Student: What surface does the nanobody cover on its target, an inhibitor I9 domain-containing protein from Paenibacillus?

Tutor: A largely hydrophobic patch spanning a loop, a helix, a strand and part of another helix, with lysine and glutamate among its polar residues.

Student: Here are the sequences, numbered sequentially along each chain rather than by an antibody scheme.

Target: MTKDEIIEVKASVGALKVDQIEKYINTNHKDFLNPENKKVIVYIEEPLVNLAPEQLQKLSKIKNMGAIVVNSLEELKGVL

Starting nanobody, our first reference: QVQLVETGGGLVQPGGSLKLSCAASGSLSLFDTIGWYRQAPGKQRELVATMTNKGGTKSEDSVKGRFTISRDNAKNTVYLQMNSLKPEDTAVYYCNARFNLFTTLDYWGQGTQVTVSS

Folding the sequences together gives this model.
């Protein structure tokens, strides 16, 4: 399942670290981790409801980098 | 935590004008689509006008030429200028903001009543 994808599973938006996702996407990162250029999927387990502006900003940053953000196993299956 | 607050509704005679405002507690630039919906008594909520973050607009045919959506990002506010109002425009008007992930997150205001009557 992971030959074509990097899947980062987080319990919440609070557990998500933008720099960790950047390591999978930014080829100029000193700790770059994705030489095969795999699709990067971030799966957030907690429901994405009533988000604060700073949580939306965090999700916007990783979305704009090119990560796919999903919030359920059904959505995850849809992007594999 | 994101909040949307509509103002500017009220009672107006046919042919009159109103300007609705929707103030957001967060930056409007975070959202992919912002705009206005309405719900008349006994009807489903329907699109009135929306604007994408790239400036594209979409509106219901019955309001084209009469209603104009605009925004002021510095004030985190979206507007609906309503001209040539008709009794059939009577509804609760809702502000909406959408944030697109794999699926869409929607944020809604509480609504403001617009009543067009003599």
């Amino acid at each position: 399942m992971t030959k074509d994808e990097i899947i980062e599973v987080k319990a919440s938006v609070g557990a998500l670290k933008v720099d960790q996702i950047e390591k999978y996407i930014n080829t100029n990162h000193k700790d770059f981790l994705n030489p095969e250029n795999k699709k990067v999927i971030v799966y957030i387990e907690e429901p994405l409801v009533n988000l604060a502006p700073e949580q939306l900003q965090k999700l916007s940053k990783i979305k704009n980098m090119g990560a796919i953000v999903v919030n359920s196993l059904e959505e995850l299956k849809g992007v594999l | 935590q994101v909040q949307l607050v509509e103002t500017g509704g009220g009672l107006v005679q046919p042919g009159g004008s109103l300007k609705l405002s929707c103030a957001a507690s967060g930056s409007l630039s975070l959202f992919d689509t912002i705009g206005w919906y309405r719900q008349a008594p006994g009807k489903q909520r329907e699109l009135v006008a929306t604007m994408t973050n790239k400036g594209g607009t979409k509106s219901e045919d019955s309001v084209k030429g009469r209603f104009t959506i605009s925004r002021d990002n510095a004030k985190n506010t979206v507007y609906l200028q309503m001209n040539s109002l008709k009794p059939e425009d009577t509804a609760v008007y809702y502000c909406n903001a959408r944030f697109n992930l794999f699926t869409t997150l929607d944020y809604w205001g509480q609504g403001t009543q617009v009543t067009v009557s003599s």

Tutor: Every structure and binding effect we discuss is computed, not measured.

Student: What does F31L+F99V+L105K do to the binder?

Tutor: It ranks far worse. In the reference, CDR1's F31 touches target L56, while CDR3's F99 covers target L56, L59 and S60, and L105 meets target L48. The mutant has no reliable pose, perhaps because it shrinks two aromatic side chains and puts charge beside a leucine.

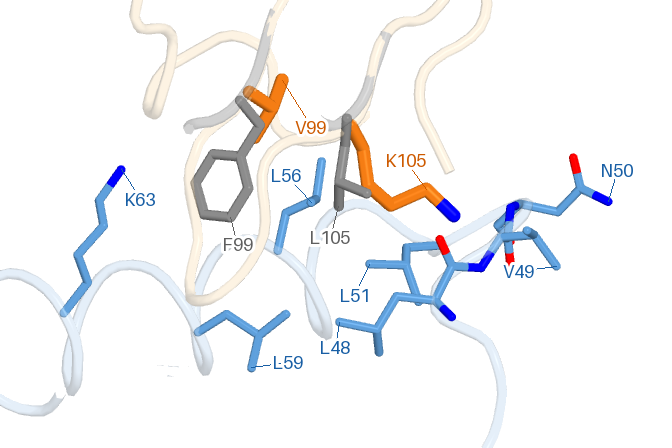
F99V and L105K laid onto the reference pose near target L48, L56 and L59, with old side chains gray, new ones orange and target residues blue. The close-ups each come from a single predicted structure, whose polar contacts are dashed; only those that persist from model to model count as bonds in the text.

Student: And F99L+F102V, both in CDR3?

Tutor: This ranks better and becomes the reference. L99 keeps target L56 and S60 but loses L59. V102 retains the backbone hydrogen bond with target V69 and nestles against V69, V70 and E75, giving up G78 and V79. Binder L30 gains a hydrogen bond to the backbone of target S60. Smaller hydrophobic residues may let the loops settle better.

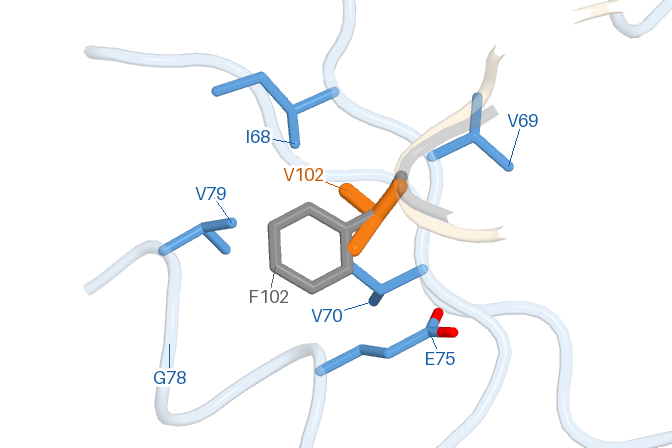
F102V beside target V69, V70 and E75.

Student: What about L30I+N100E?

Tutor: It is predicted to boost binding, so both replacements carry forward. In CDR1, I30 keeps the leucine's contacts with target L56, Q57 and S60 and adds P53. E100, like the asparagine, only grazes target K63. Extra packing or a favorable charge could be responsible.

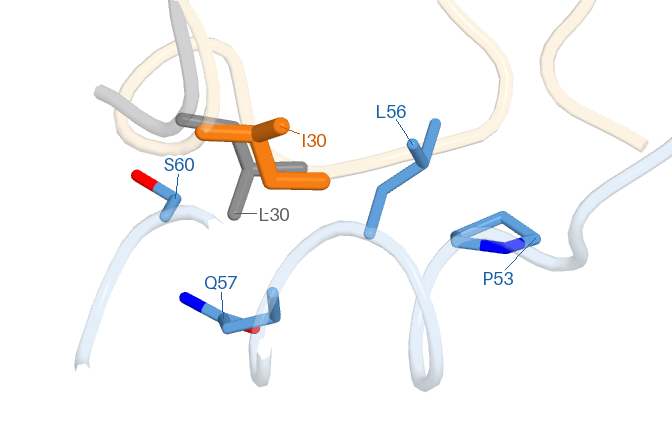
L30I beside target P53, L56, Q57 and S60.

Student: How does I30R+D32N+E100D fare?

Tutor: Much worse in the ranking, with no trustworthy pose. Arginine replaces I30's hydrophobic contact with the target helix, N32 cannot form D32's salt bridge with target K63, and D100 shortens a marginal contact. Losing the bridge is one plausible cause.

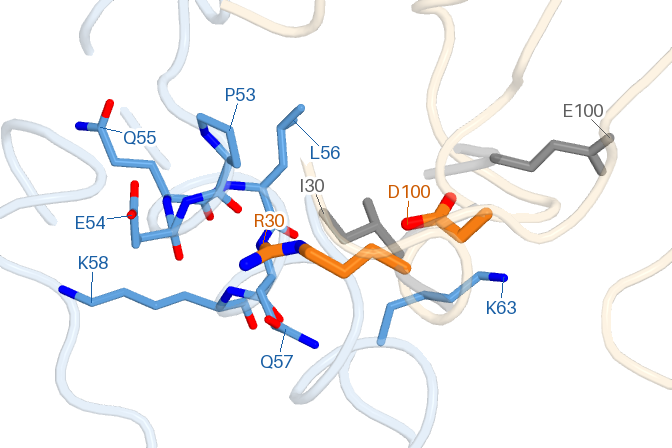
I30R and E100D laid onto the reference pose near target P53, Q57 and K63.

Student: And D32E+L101F+L105I?

Tutor: Expect a far weaker binder. In the reference, D32 pairs with target K63, L101 rests against target L59, K63 and V69, and L105 against target L48. Charge and hydrophobicity are preserved, yet no dependable pose emerges, suggesting that length and shape matter.

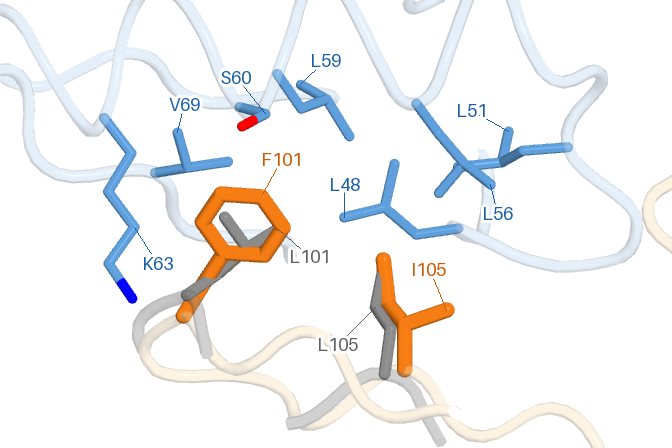
L101F and L105I near target L48, L59, K63 and V69.

Student: What happens with G26H+S29R+D32G in CDR1?

Tutor: Predicted binding drops sharply. G26 and S29 only brush the target helix in the reference, whereas D32 holds target K63. In the mutant, none keeps a steady contact, the pose shifts, and binder I30 leaves target P53. Added bulk or the missing bridge may dislodge the loop.

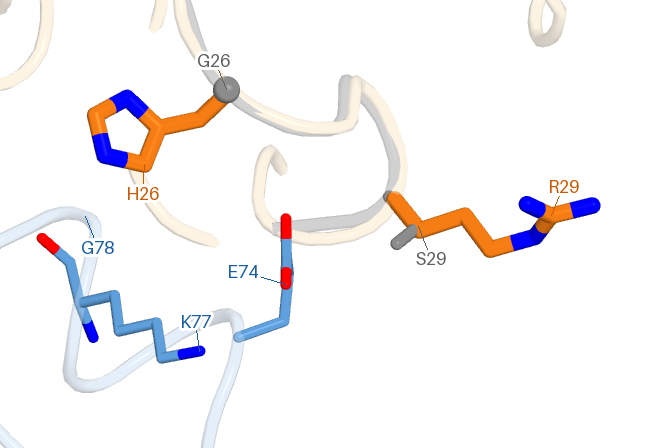
G26H and S29R, with the old binder laid onto the new pose, near target E74, K77 and G78.

Student: And I30V+Y107N?

Tutor: It ranks worse. V30 keeps target Q57 and S60 but loses P53 and L56, and N107 drops the CDR3 tyrosine's contact with target L56. Binder F31 picks up that leucine, apparently without making up the difference.

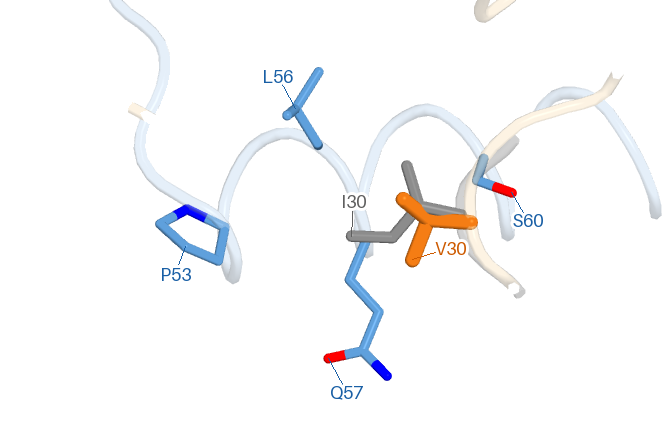
I30V beside target P53, L56, Q57 and S60.

Student: What does T103R+Y107V give?

Tutor: A binder expected to be weaker. Where CDR3's T103 skims target E75, arginine forms a salt bridge with it and a hydrogen bond to target N71. However, V107 loses target L56. Both mutants lacking Y107 fall back, which suggests its ring matters, though neither isolates it.

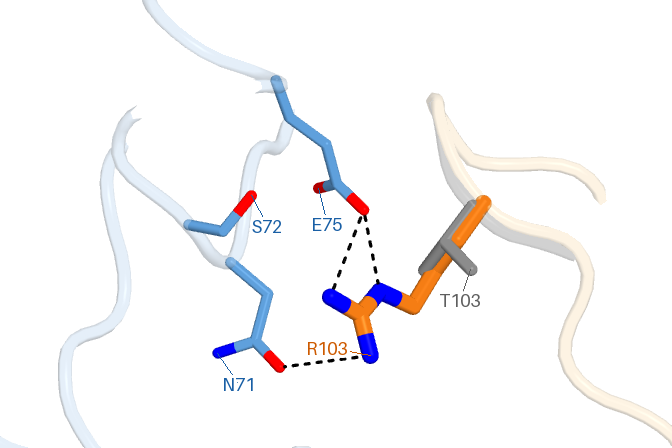
T103R beside target N71, S72 and E75.

Student: How about L99I+L105F?

Tutor: This ranks far below the reference, where L99 touches target S60 and L105 touches target L48. The mutant's placement is too uncertain to read contacts. Branching near the backbone or a bulky ring might fit poorly.

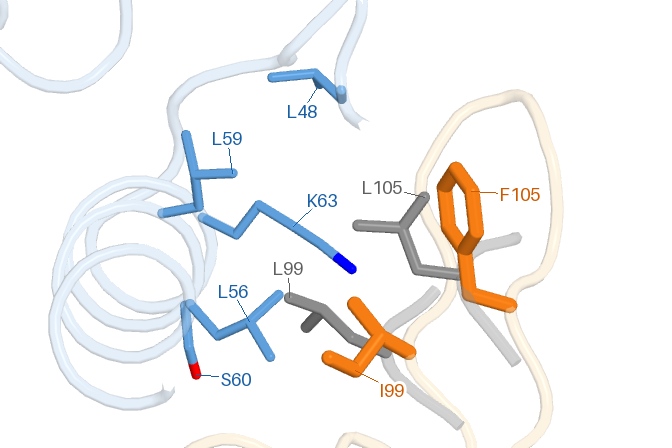
L99I and L105F near target L48, L56 and S60.

Student: And I30W+D32P?

Tutor: It is predicted to diminish binding greatly, and no convincing pose appears. Tryptophan brings bulk where I30 meets the target helix, while proline removes the bridge to target K63 and constrains the backbone. Either could disturb CDR1.

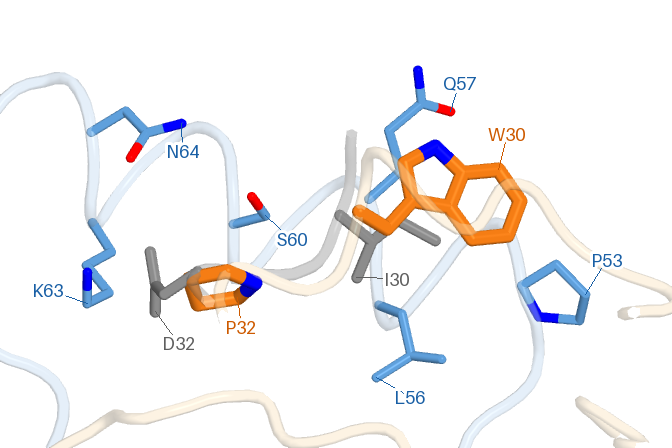
I30W and D32P near target P53, Q57, S60 and K63.

Student: What comes of L99S+L105V?

Tutor: A far worse rank. The binder adopts a different pose, in which S99 lacks the leucine's contact with target S60 and V105 touches target L51 as well as L48. A small polar residue at 99 may leave CDR3 poorly supported.

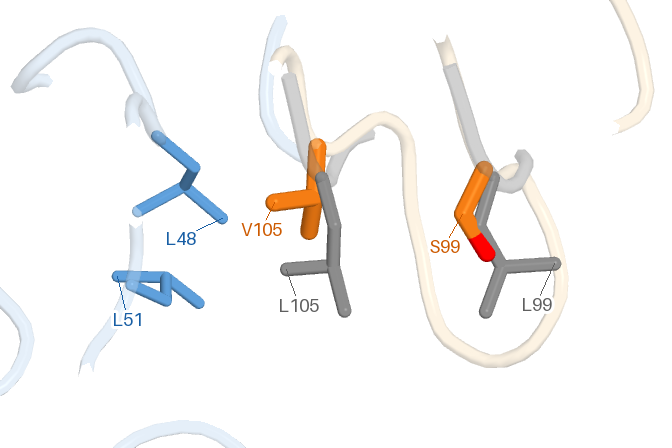
L99S and L105V, with the old binder laid onto the new pose, near target L48 and L51.

Student: And I30V+L99F+L105S?

Tutor: The prediction is for much weaker binding. F99 regains target L56 and L59, but V30 loses target P53 and S105 hardly reaches target L48. Binder V102 also loses target V70 and its backbone bond with V69. Gains along the helix seemingly cannot offset these losses.

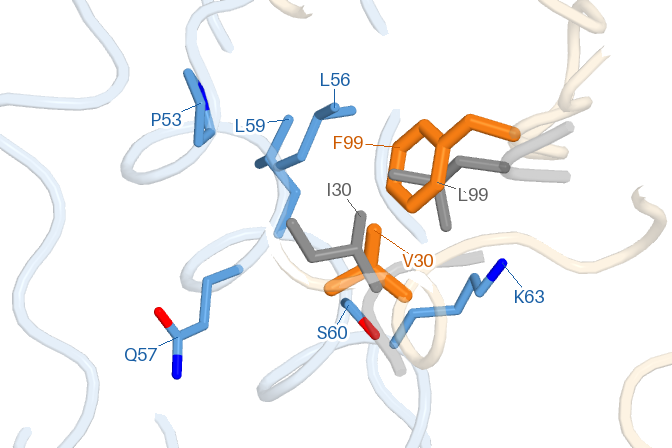
I30V and L99F near target P53, L56, L59 and S60.

Student: What about G26S+I30D+T104S?

Tutor: It ranks better and becomes the reference. S26 turns a glancing contact with target P53 into real packing. D30 gives up target P53 and L56 but lies against the polar Q57 and S60, keeping the bond to S60's backbone. Position 104 makes no steady contact either way. Binder F31 and L99 regain target L56, and framework V2 bonds with target L51's backbone, though V102 loses its bond with target V69. Other residues covering the hydrophobic spots may free position 30 to be polar.

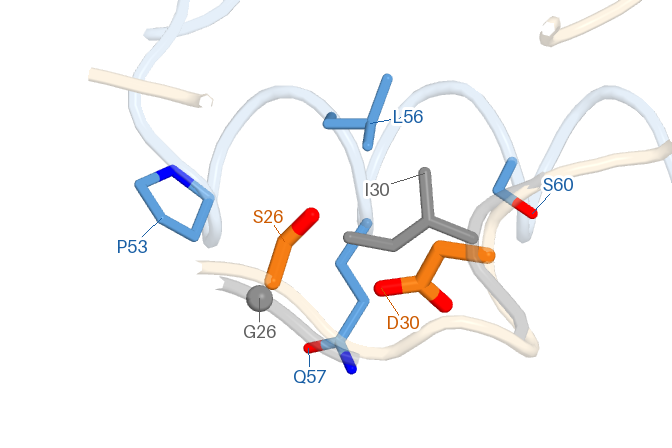
G26S and I30D beside target P53, L56, Q57 and S60.

Student: How does S29N+L99I compare?

Tutor: It ranks worse. N29 grazes target S60 just as serine does. I99 keeps target L56, L59 and S60 and adds K63, so the contacts do not explain the decline.

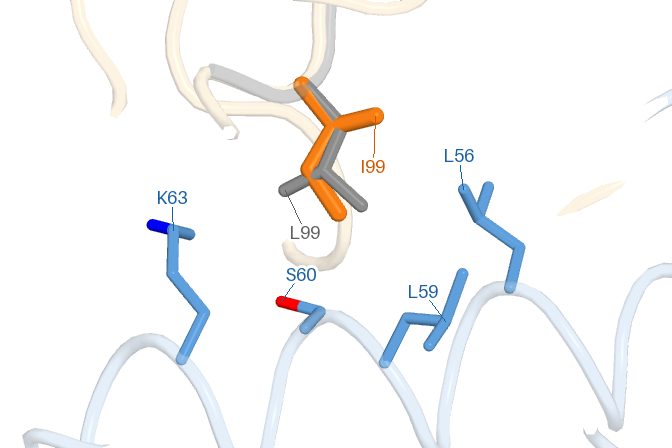
L99I beside target L56, L59, S60 and K63.

Student: And S26V+L101F?

Tutor: This is expected to be a far weaker binder. V26 still meets target P53, and F101 adds target L59 to K63 and V69. Yet binder V2 loses its bond with target L51, D30 loses target Q57, and V102 loses target V70. The larger side chains may push their neighbors out of place.

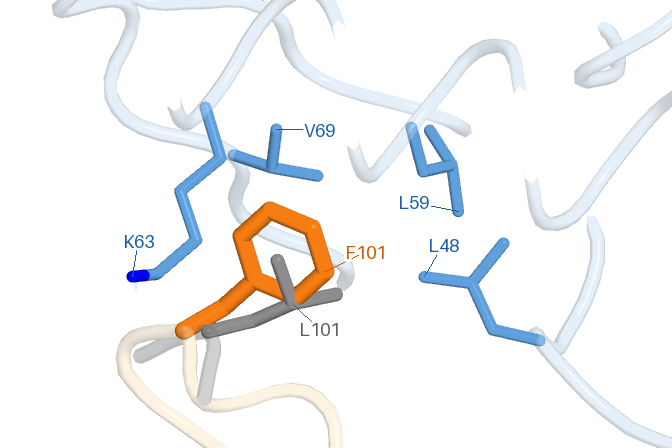
L101F beside target L48, L59, K63 and V69.

Student: What does D32Q+L101Y+L105V do?

Tutor: It is predicted to diminish binding severely, leaving no credible pose. Glutamine removes the charge facing target K63, tyrosine adds bulk and a hydroxyl near target V69, and valine shortens the side chain at target L48. Their effects cannot be separated.

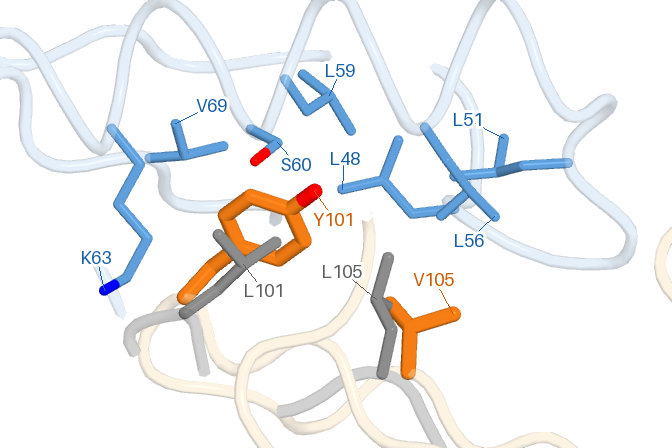
L101Y and L105V near target L48, K63 and V69.

Student: Which design ranks best overall?

Tutor: The one carrying G26S+L30D+F99L+N100E+F102V+T104S relative to the start. It ranks far better than the start, and its interface is predicted with confidence.

Its sequence: QVQLVETGGGLVQPGGSLKLSCAASSSLSDFDTIGWYRQAPGKQRELVATMTNKGGTKSEDSVKGRFTISRDNAKNTVYLQMNSLKPEDTAVYYCNARLELVTSLDYWGQGTQVTVSS

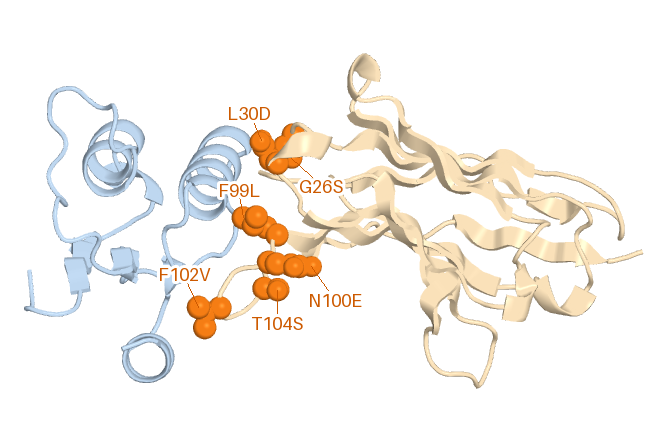
The whole final complex, with the target pale blue, the binder pale orange and side chains that differ from the start as orange spheres.

Student: So what does this target want from a binder?

Tutor: The predictions favor hydrophobic cover of target L56 by binder V2, F31, L99 and Y107, with L101 against target K63 and V69, V102 against target V70, and L105 against target L48. Among polar residues, they favor D32 paired with target K63, D30 beside target Q57 and S60, and a small serine at 26 by target P53. Binder Q1 and V2 hydrogen-bond to the target's N50–L51 backbone, and T103 to target E75.

They argue against replacing D32, L105 or Y107, putting aromatics at 101, or exchanging L99 for isoleucine, valine or serine. Every mutant combines replacements, so each preference is an inference, but close fit appears to matter more than added contacts.